# Reshaping a minibinder against a bacterial cupin

The target was a bacterial cupin type-2 domain-containing protein: MDITKNKNIDSVEGPEDYFTGSVRLDPLFGQKENITKGAGTLVTFEAGARTAWHTHPAGQTLIITSGAGWVQREGGPIEEVGPGDVVWFPPEEKHWHGASPNKAMSHIAIQEEKDGKVVDWLEKVSDEQYQK

The starting design was a 75-residue minibinder: SSNESPAERAARQERVRRQSERRQGRKYRRLARAGEISEAEFREKLAFYIERFKENLGGAEDGVTVDEIVAAVDQ

The site on the target combined nonpolar residues, including Val12, Pro15, Leu25, Pro27 and Trp121, with polar ones such as Gln31, Thr41 and Asp120. The binder met it with helices 1 and 2. All structures and binding effects here were computed, not measured, and may be mistaken.

Each trial changed the parent, meaning the best design so far. Changed residues always belong to the binder, and the partners they touch to the target.

## Helix 2 and the target's strands

Trial 1 made R9Y/E55D/A60G. Arg9 lay against Asp120 and Leu122, Glu55 touched Gln31, Ala39 and Val118, and Ala60 grazed Gly116. Introducing these changes left predicted affinity about the same, and the parent stayed. Tyr9 kept Asp120 and hydrogen-bonded to Trp121's backbone, Asp55 still bonded to Gln31, and Gly60 made no lasting contact. The main partners survived, which may explain the tie.

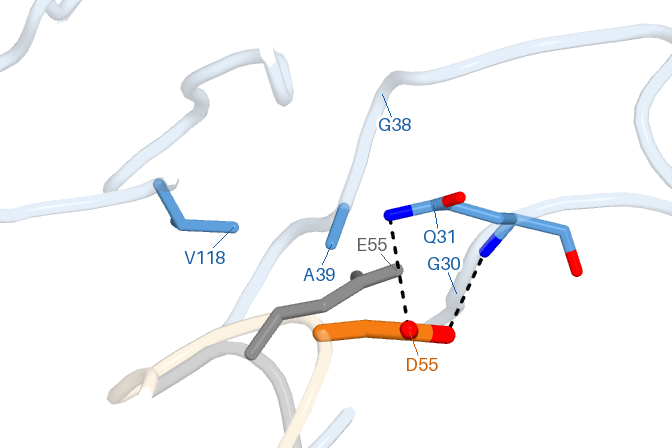
E55D near target Gly30, Gln31 and Ala39, with the old side chain gray, the new one orange and target residues blue. Throughout, dashed lines are the polar contacts of just the one model drawn; a bond that most other predictions lack is treated as absent in the text.

Trial 2 made F53M/N56T/V64P. Phe53 rested on Val12, Leu25 and Pro27, Asn56 hydrogen-bonded to Thr41, and Val64, in a loop, had no steady partner. The variant's predicted affinity was higher, and it became the parent. Met53 kept Val12 and Leu25, while binder Phe48 picked up Pro27. Thr56 retained only a backbone bond to Trp121, and Pro64 stayed off the target. These contacts did not readily explain the gain.

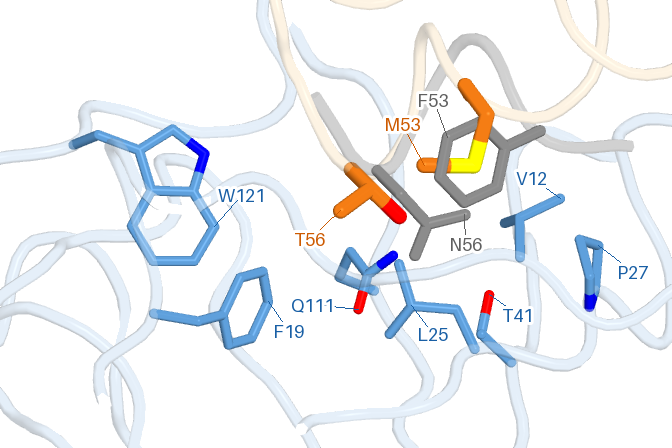
N56T and F53M near target Val12, Leu25, Pro27 and Thr41.

Trial 3 made Q13E/E55N/T56N. Gln13 hydrogen-bonded to the backbones of Val119 and Trp121, Glu55 touched Ala39, and Thr56's backbone bonded to Trp121. Modelled binding regressed from the parent. Asn55 bonded to Gln31 and Asn56 to Thr41, while Glu13 paired with Lys117 but sat near Asp120. Repulsion between those acids may have contributed.

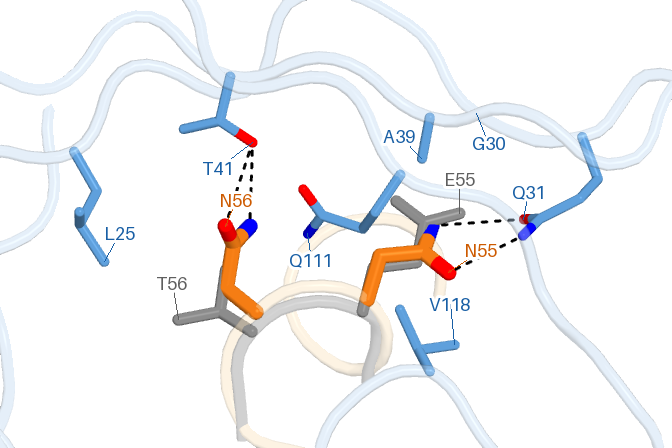
E55N and T56N near target Gln31, Ala39 and Thr41.

Trial 4 made R52F, replacing an arginine that lay on Pro27 and Phe29. In this variant, predicted binding was stronger, and it became the parent. Phe52 covered Val12, Leu25, Pro27 and Thr41, while binder Met53 let go of Val12. An aromatic ring probably suited this largely nonpolar patch better than a charge, which is costly to remove from water.

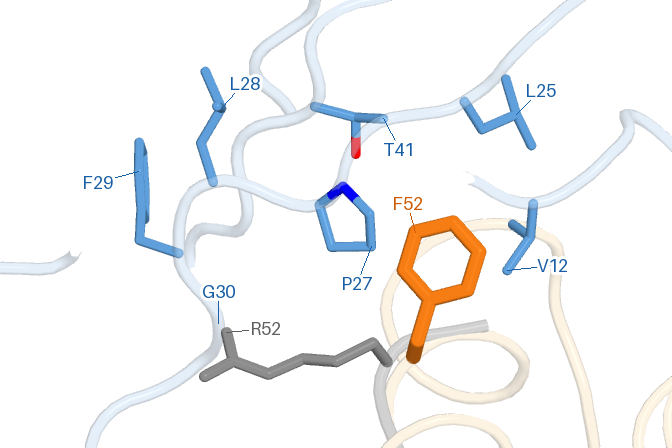
R52F among target Val12, Leu25, Pro27 and Thr41.

## The end of helix 2

Trial 5 made M53F/T56H/L57M. Met53 grazed Pro15, Thr56 sat loosely by Ala39, Thr41 and Gln111, and Leu57 touched Pro15 and bonded through its backbone to Trp121. The combination appeared highly detrimental to predicted binding. Yet Phe53 reached Pro15 and Tyr18, His56 met Pro27 and bonded to Thr41, and Met57 touched Phe19 and Trp121. These contacts revealed no obvious culprit.

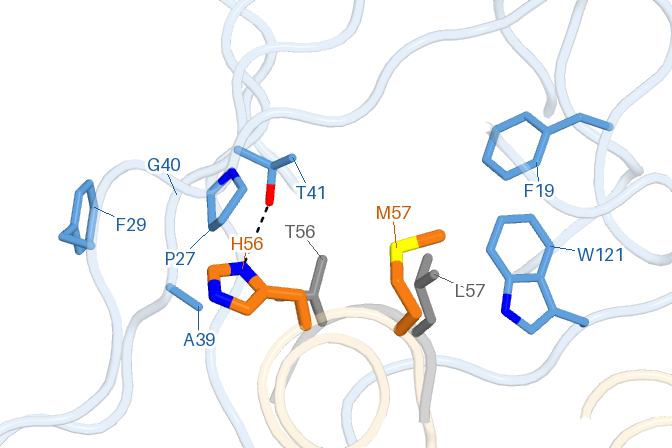
T56H and L57M near target Phe19, Pro27, Thr41 and Trp121.

Trial 6 made T56H alone, at that loosely contacting threonine. Introducing it sharply decreased predicted affinity. His56 lay on Pro27 and bonded to Thr41, while binder Gln13 lost its bonds to the target backbone. The bulky ring may have shifted the binder, and could by itself account for the preceding loss.

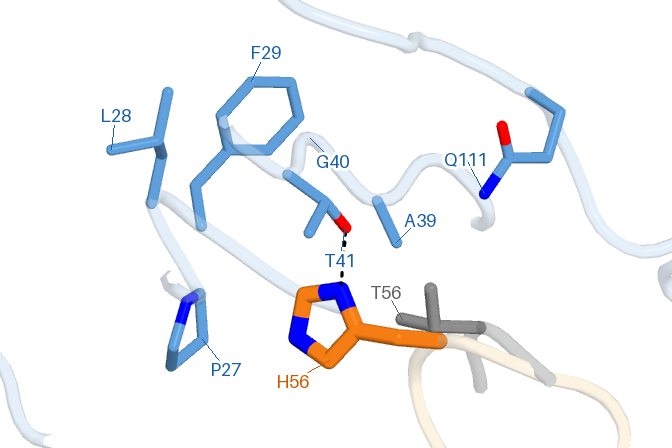
T56H beside target Pro27, Ala39 and Thr41.

Trial 7 made L57M alone, at the leucine touching Pro15. The variant's computed affinity was similar to the parent's, so leucine stayed. Met57 added Tyr18, Phe19 and Trp121 as packing partners. The cost of ordering a flexible methionine may have offset that reach.

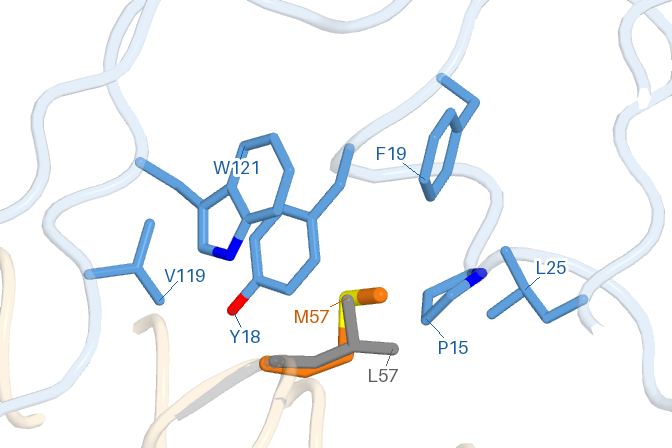
L57M among target Pro15, Tyr18, Phe19 and Trp121.

Trial 8 made E55Q. In this parent, Glu55 lay against Gly30 and Gln31 and hydrogen-bonded to the latter's backbone. The result was a step down in predicted binding. Gln55 kept only Gly30, suggesting that the carboxylate accepted the backbone hydrogen bond better than a similarly sized amide.

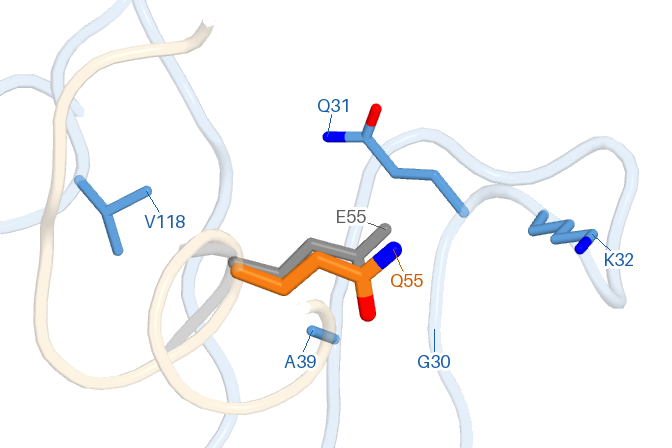
E55Q beside target Gly30 and Gln31.

## Across both helices

Trial 9 made R9F/R12K/F52K. Arg9 touched Asp120 and Leu122, Arg12 bonded to Trp121's backbone, and Phe52 covered the nonpolar patch. In this variant, modelled binding was far weaker. Phe9 lay on Trp121 and Leu122, Lys12 only brushed Asp17, and Lys52 kept just Pro27. Returning a charge to the patch was a plausible cause, though not isolated.

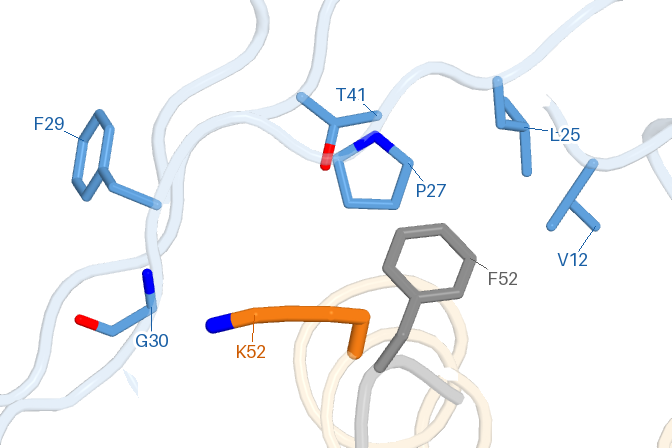
F52K near target Val12, Leu25, Pro27 and Thr41.

Trial 10 made Q24M/Y28R/K54F. The old contacts were faint: Gln24 with Val12, Tyr28 with Asp10 and Val12, and Lys54 with Val118. The changes appeared severely detrimental to predicted binding. The variant could not be placed reliably on the target, so no contacts could explain why.

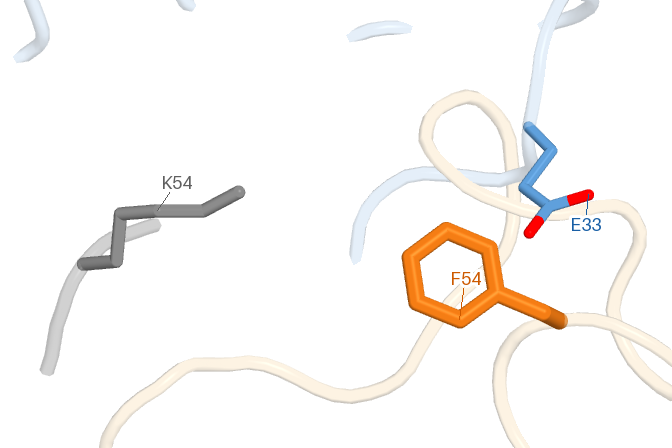
K54F, with the variant laid onto the parent's pose and target Glu33 drawn.

Trial 11 made R12M/Y28Q/F52H, replacing the arginine bonded to Trp121, the tyrosine grazing Asp10 and the ring on the nonpolar patch. Introducing them greatly decreased expected affinity. Met12 lost the backbone bond, Gln28 bonded to Asp10, and His52 bonded to Thr41 but left Val12 and Leu25. The new polar contacts apparently could not repay those losses.

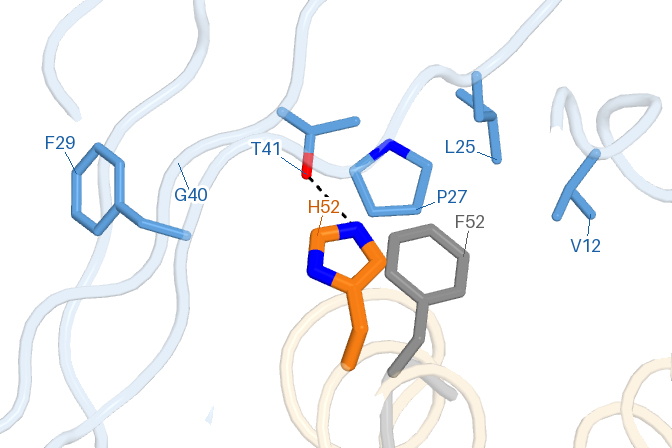
F52H near target Val12, Leu25, Pro27 and Thr41.

## Helix 1 beside target Asp120

Trial 12 made Q13E alone, where glutamine lay on Trp121 and bonded to its backbone and that of Val119. The variant's predicted affinity was much lower. Glu13 formed a salt bridge with Lys117, but lost the Val119 bond and sat near Asp120. A carboxylate cannot donate hydrogen bonds as an amide does, and this, together with repulsion, probably outweighed the bridge.

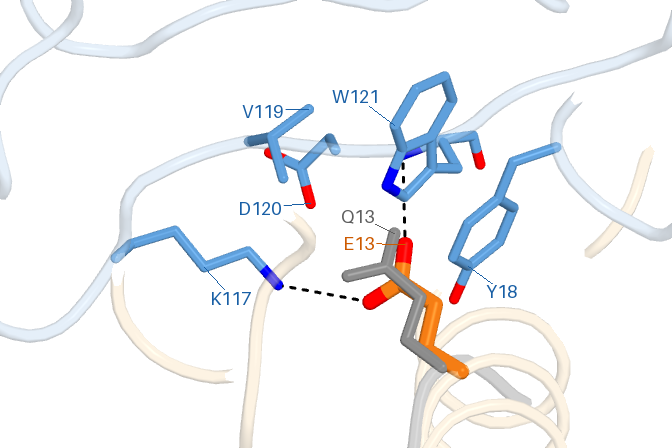
Q13E beside target Lys117, Val119, Asp120 and Trp121.

Trial 13 made R9V, shortening the side chain that lay along Asp120 and Leu122. Computed binding fell far behind the parent. Val9 had no lasting contact, and binder Gln13 and Lys45 lost interactions too. Valine was probably too short, whereas the tyrosine of trial 1 had still reached Asp120.

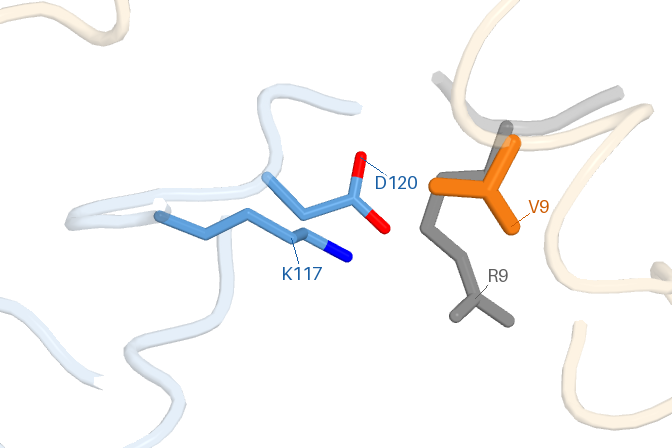
R9V near target Lys117 and Asp120, with the old binder laid onto the new pose.

## Around target Pro15 and Gln31

Trial 14 made Q19E/K54R/L57V. Gln19 had no steady partner, Lys54 brushed Val118, and Leu57 engaged Pro15 and Trp121. In this variant, predicted binding was weaker. Arg54 paired with Glu113, but Glu19 sat near Asp17, and Val57 traded leucine's contacts for Tyr18. Either repulsion or the short, branched valine could have been responsible.

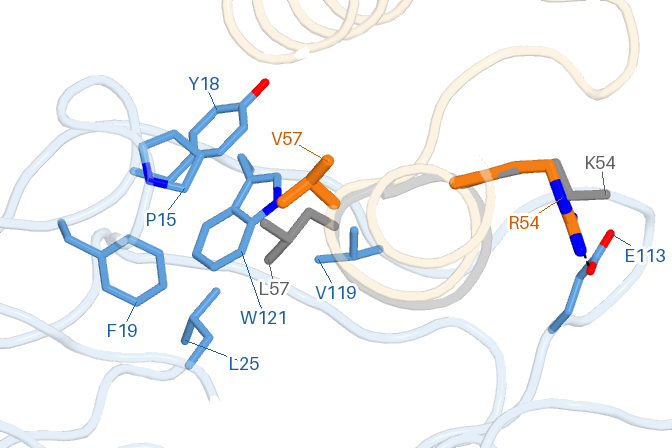
L57V and K54R near target Pro15, Tyr18, Glu113 and Trp121.

Trial 15 made S20F, at a helix 1 serine that grazed Pro15. The change appeared inconsequential for predicted binding and was not kept. Phe20 rested on Pro15 and Glu16, perhaps too peripherally to matter.

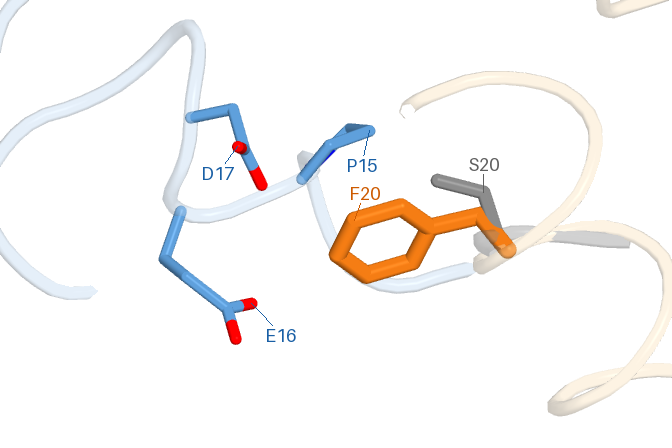
S20F beside target Pro15, Glu16 and Asp17.

Trial 16 made E51R/M53F/L57M. Glu51 had no steady partner, Met53 grazed Pro15, and Leu57 engaged Pro15 and Trp121. Introducing these changes increased predicted affinity, giving a new parent. Phe53 settled on Pro15, and Met57 touched Pro15, Tyr18, Phe19, Leu25 and Trp121. Arg51 stayed off the target, while binder Lys54 gained a salt bridge with Glu113. Since L57M alone had been neutral, the gain probably needed Phe53's packing, the charge reversal at position 51, or both.

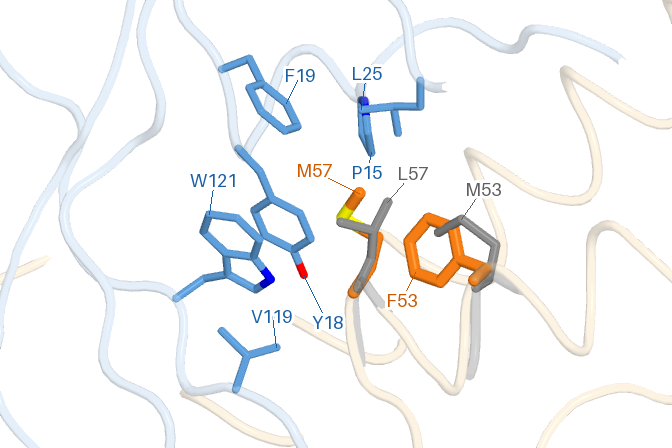
L57M and M53F among target Pro15, Tyr18, Phe19, Leu25 and Trp121.

Trial 17 made R9Q/K45M/E55T. Arg9 touched Asp120 and Leu122, Lys45 paired with Asp10, and Glu55 bonded to Gln31's backbone. The variant's modelled affinity was lower. Gln9 kept Asp120 and bonded to Trp121's backbone but lost Leu122, while Met45 and Thr55 only skimmed the target. The lost polar interactions may have shared the blame.

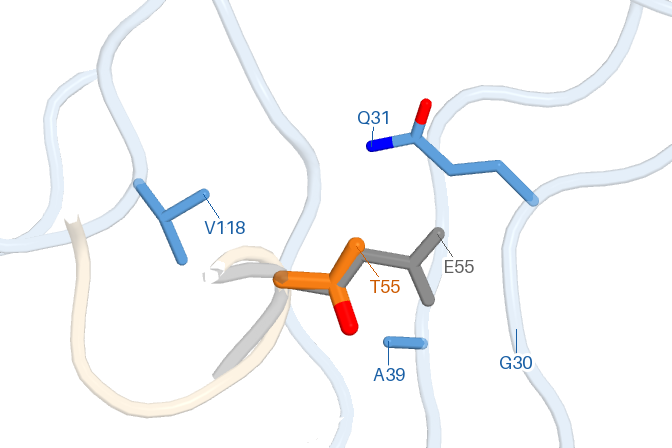
E55T near target Gly30, Gln31, Ala39 and Val118.

## The whole interface

The best design came from trial 16, carried E51R/R52F/N56T/L57M/V64P, and was predicted to bind far better than the start: SSNESPAERAARQERVRRQSERRQGRKYRRLARAGEISEAEFREKLAFYIRFFKETMGGAEDGPTVDEIVAAVDQ

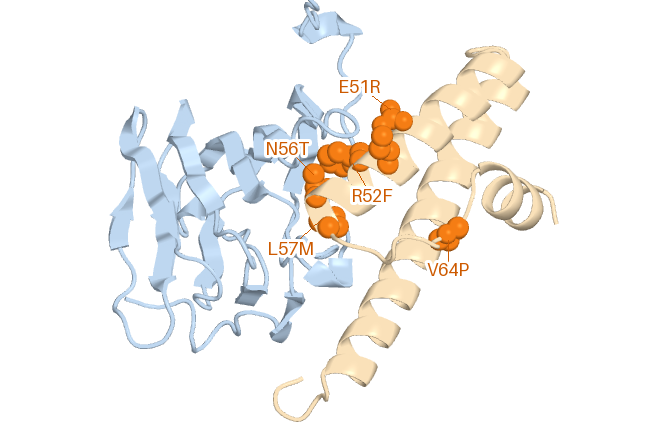
The final complex, with the target pale blue, the binder pale orange and side chains that differ from the start as orange spheres.

The predictions favored a nonpolar center on binder helix 2. The clearest evidence was for phenylalanine at 52, over target Val12, Leu25 and Pro27. Binder Phe53 and Met57, around target Pro15, were favored as a group with Arg51, and a small threonine suited position 56.

Around that center, the predictions favored a long side chain at binder position 9, glutamine at 13 against the target backbone, and an acid at 55 beside target Gln31. Binder Arg12 and Lys45 also held polar contacts, although neither was tested alone. The predictions argued against histidine at 56, an acid at 13, valine at 9 and, less directly, polar residues at 52. An added hydrogen bond or salt bridge was no guarantee of better predicted binding, especially when existing contacts were lost with it.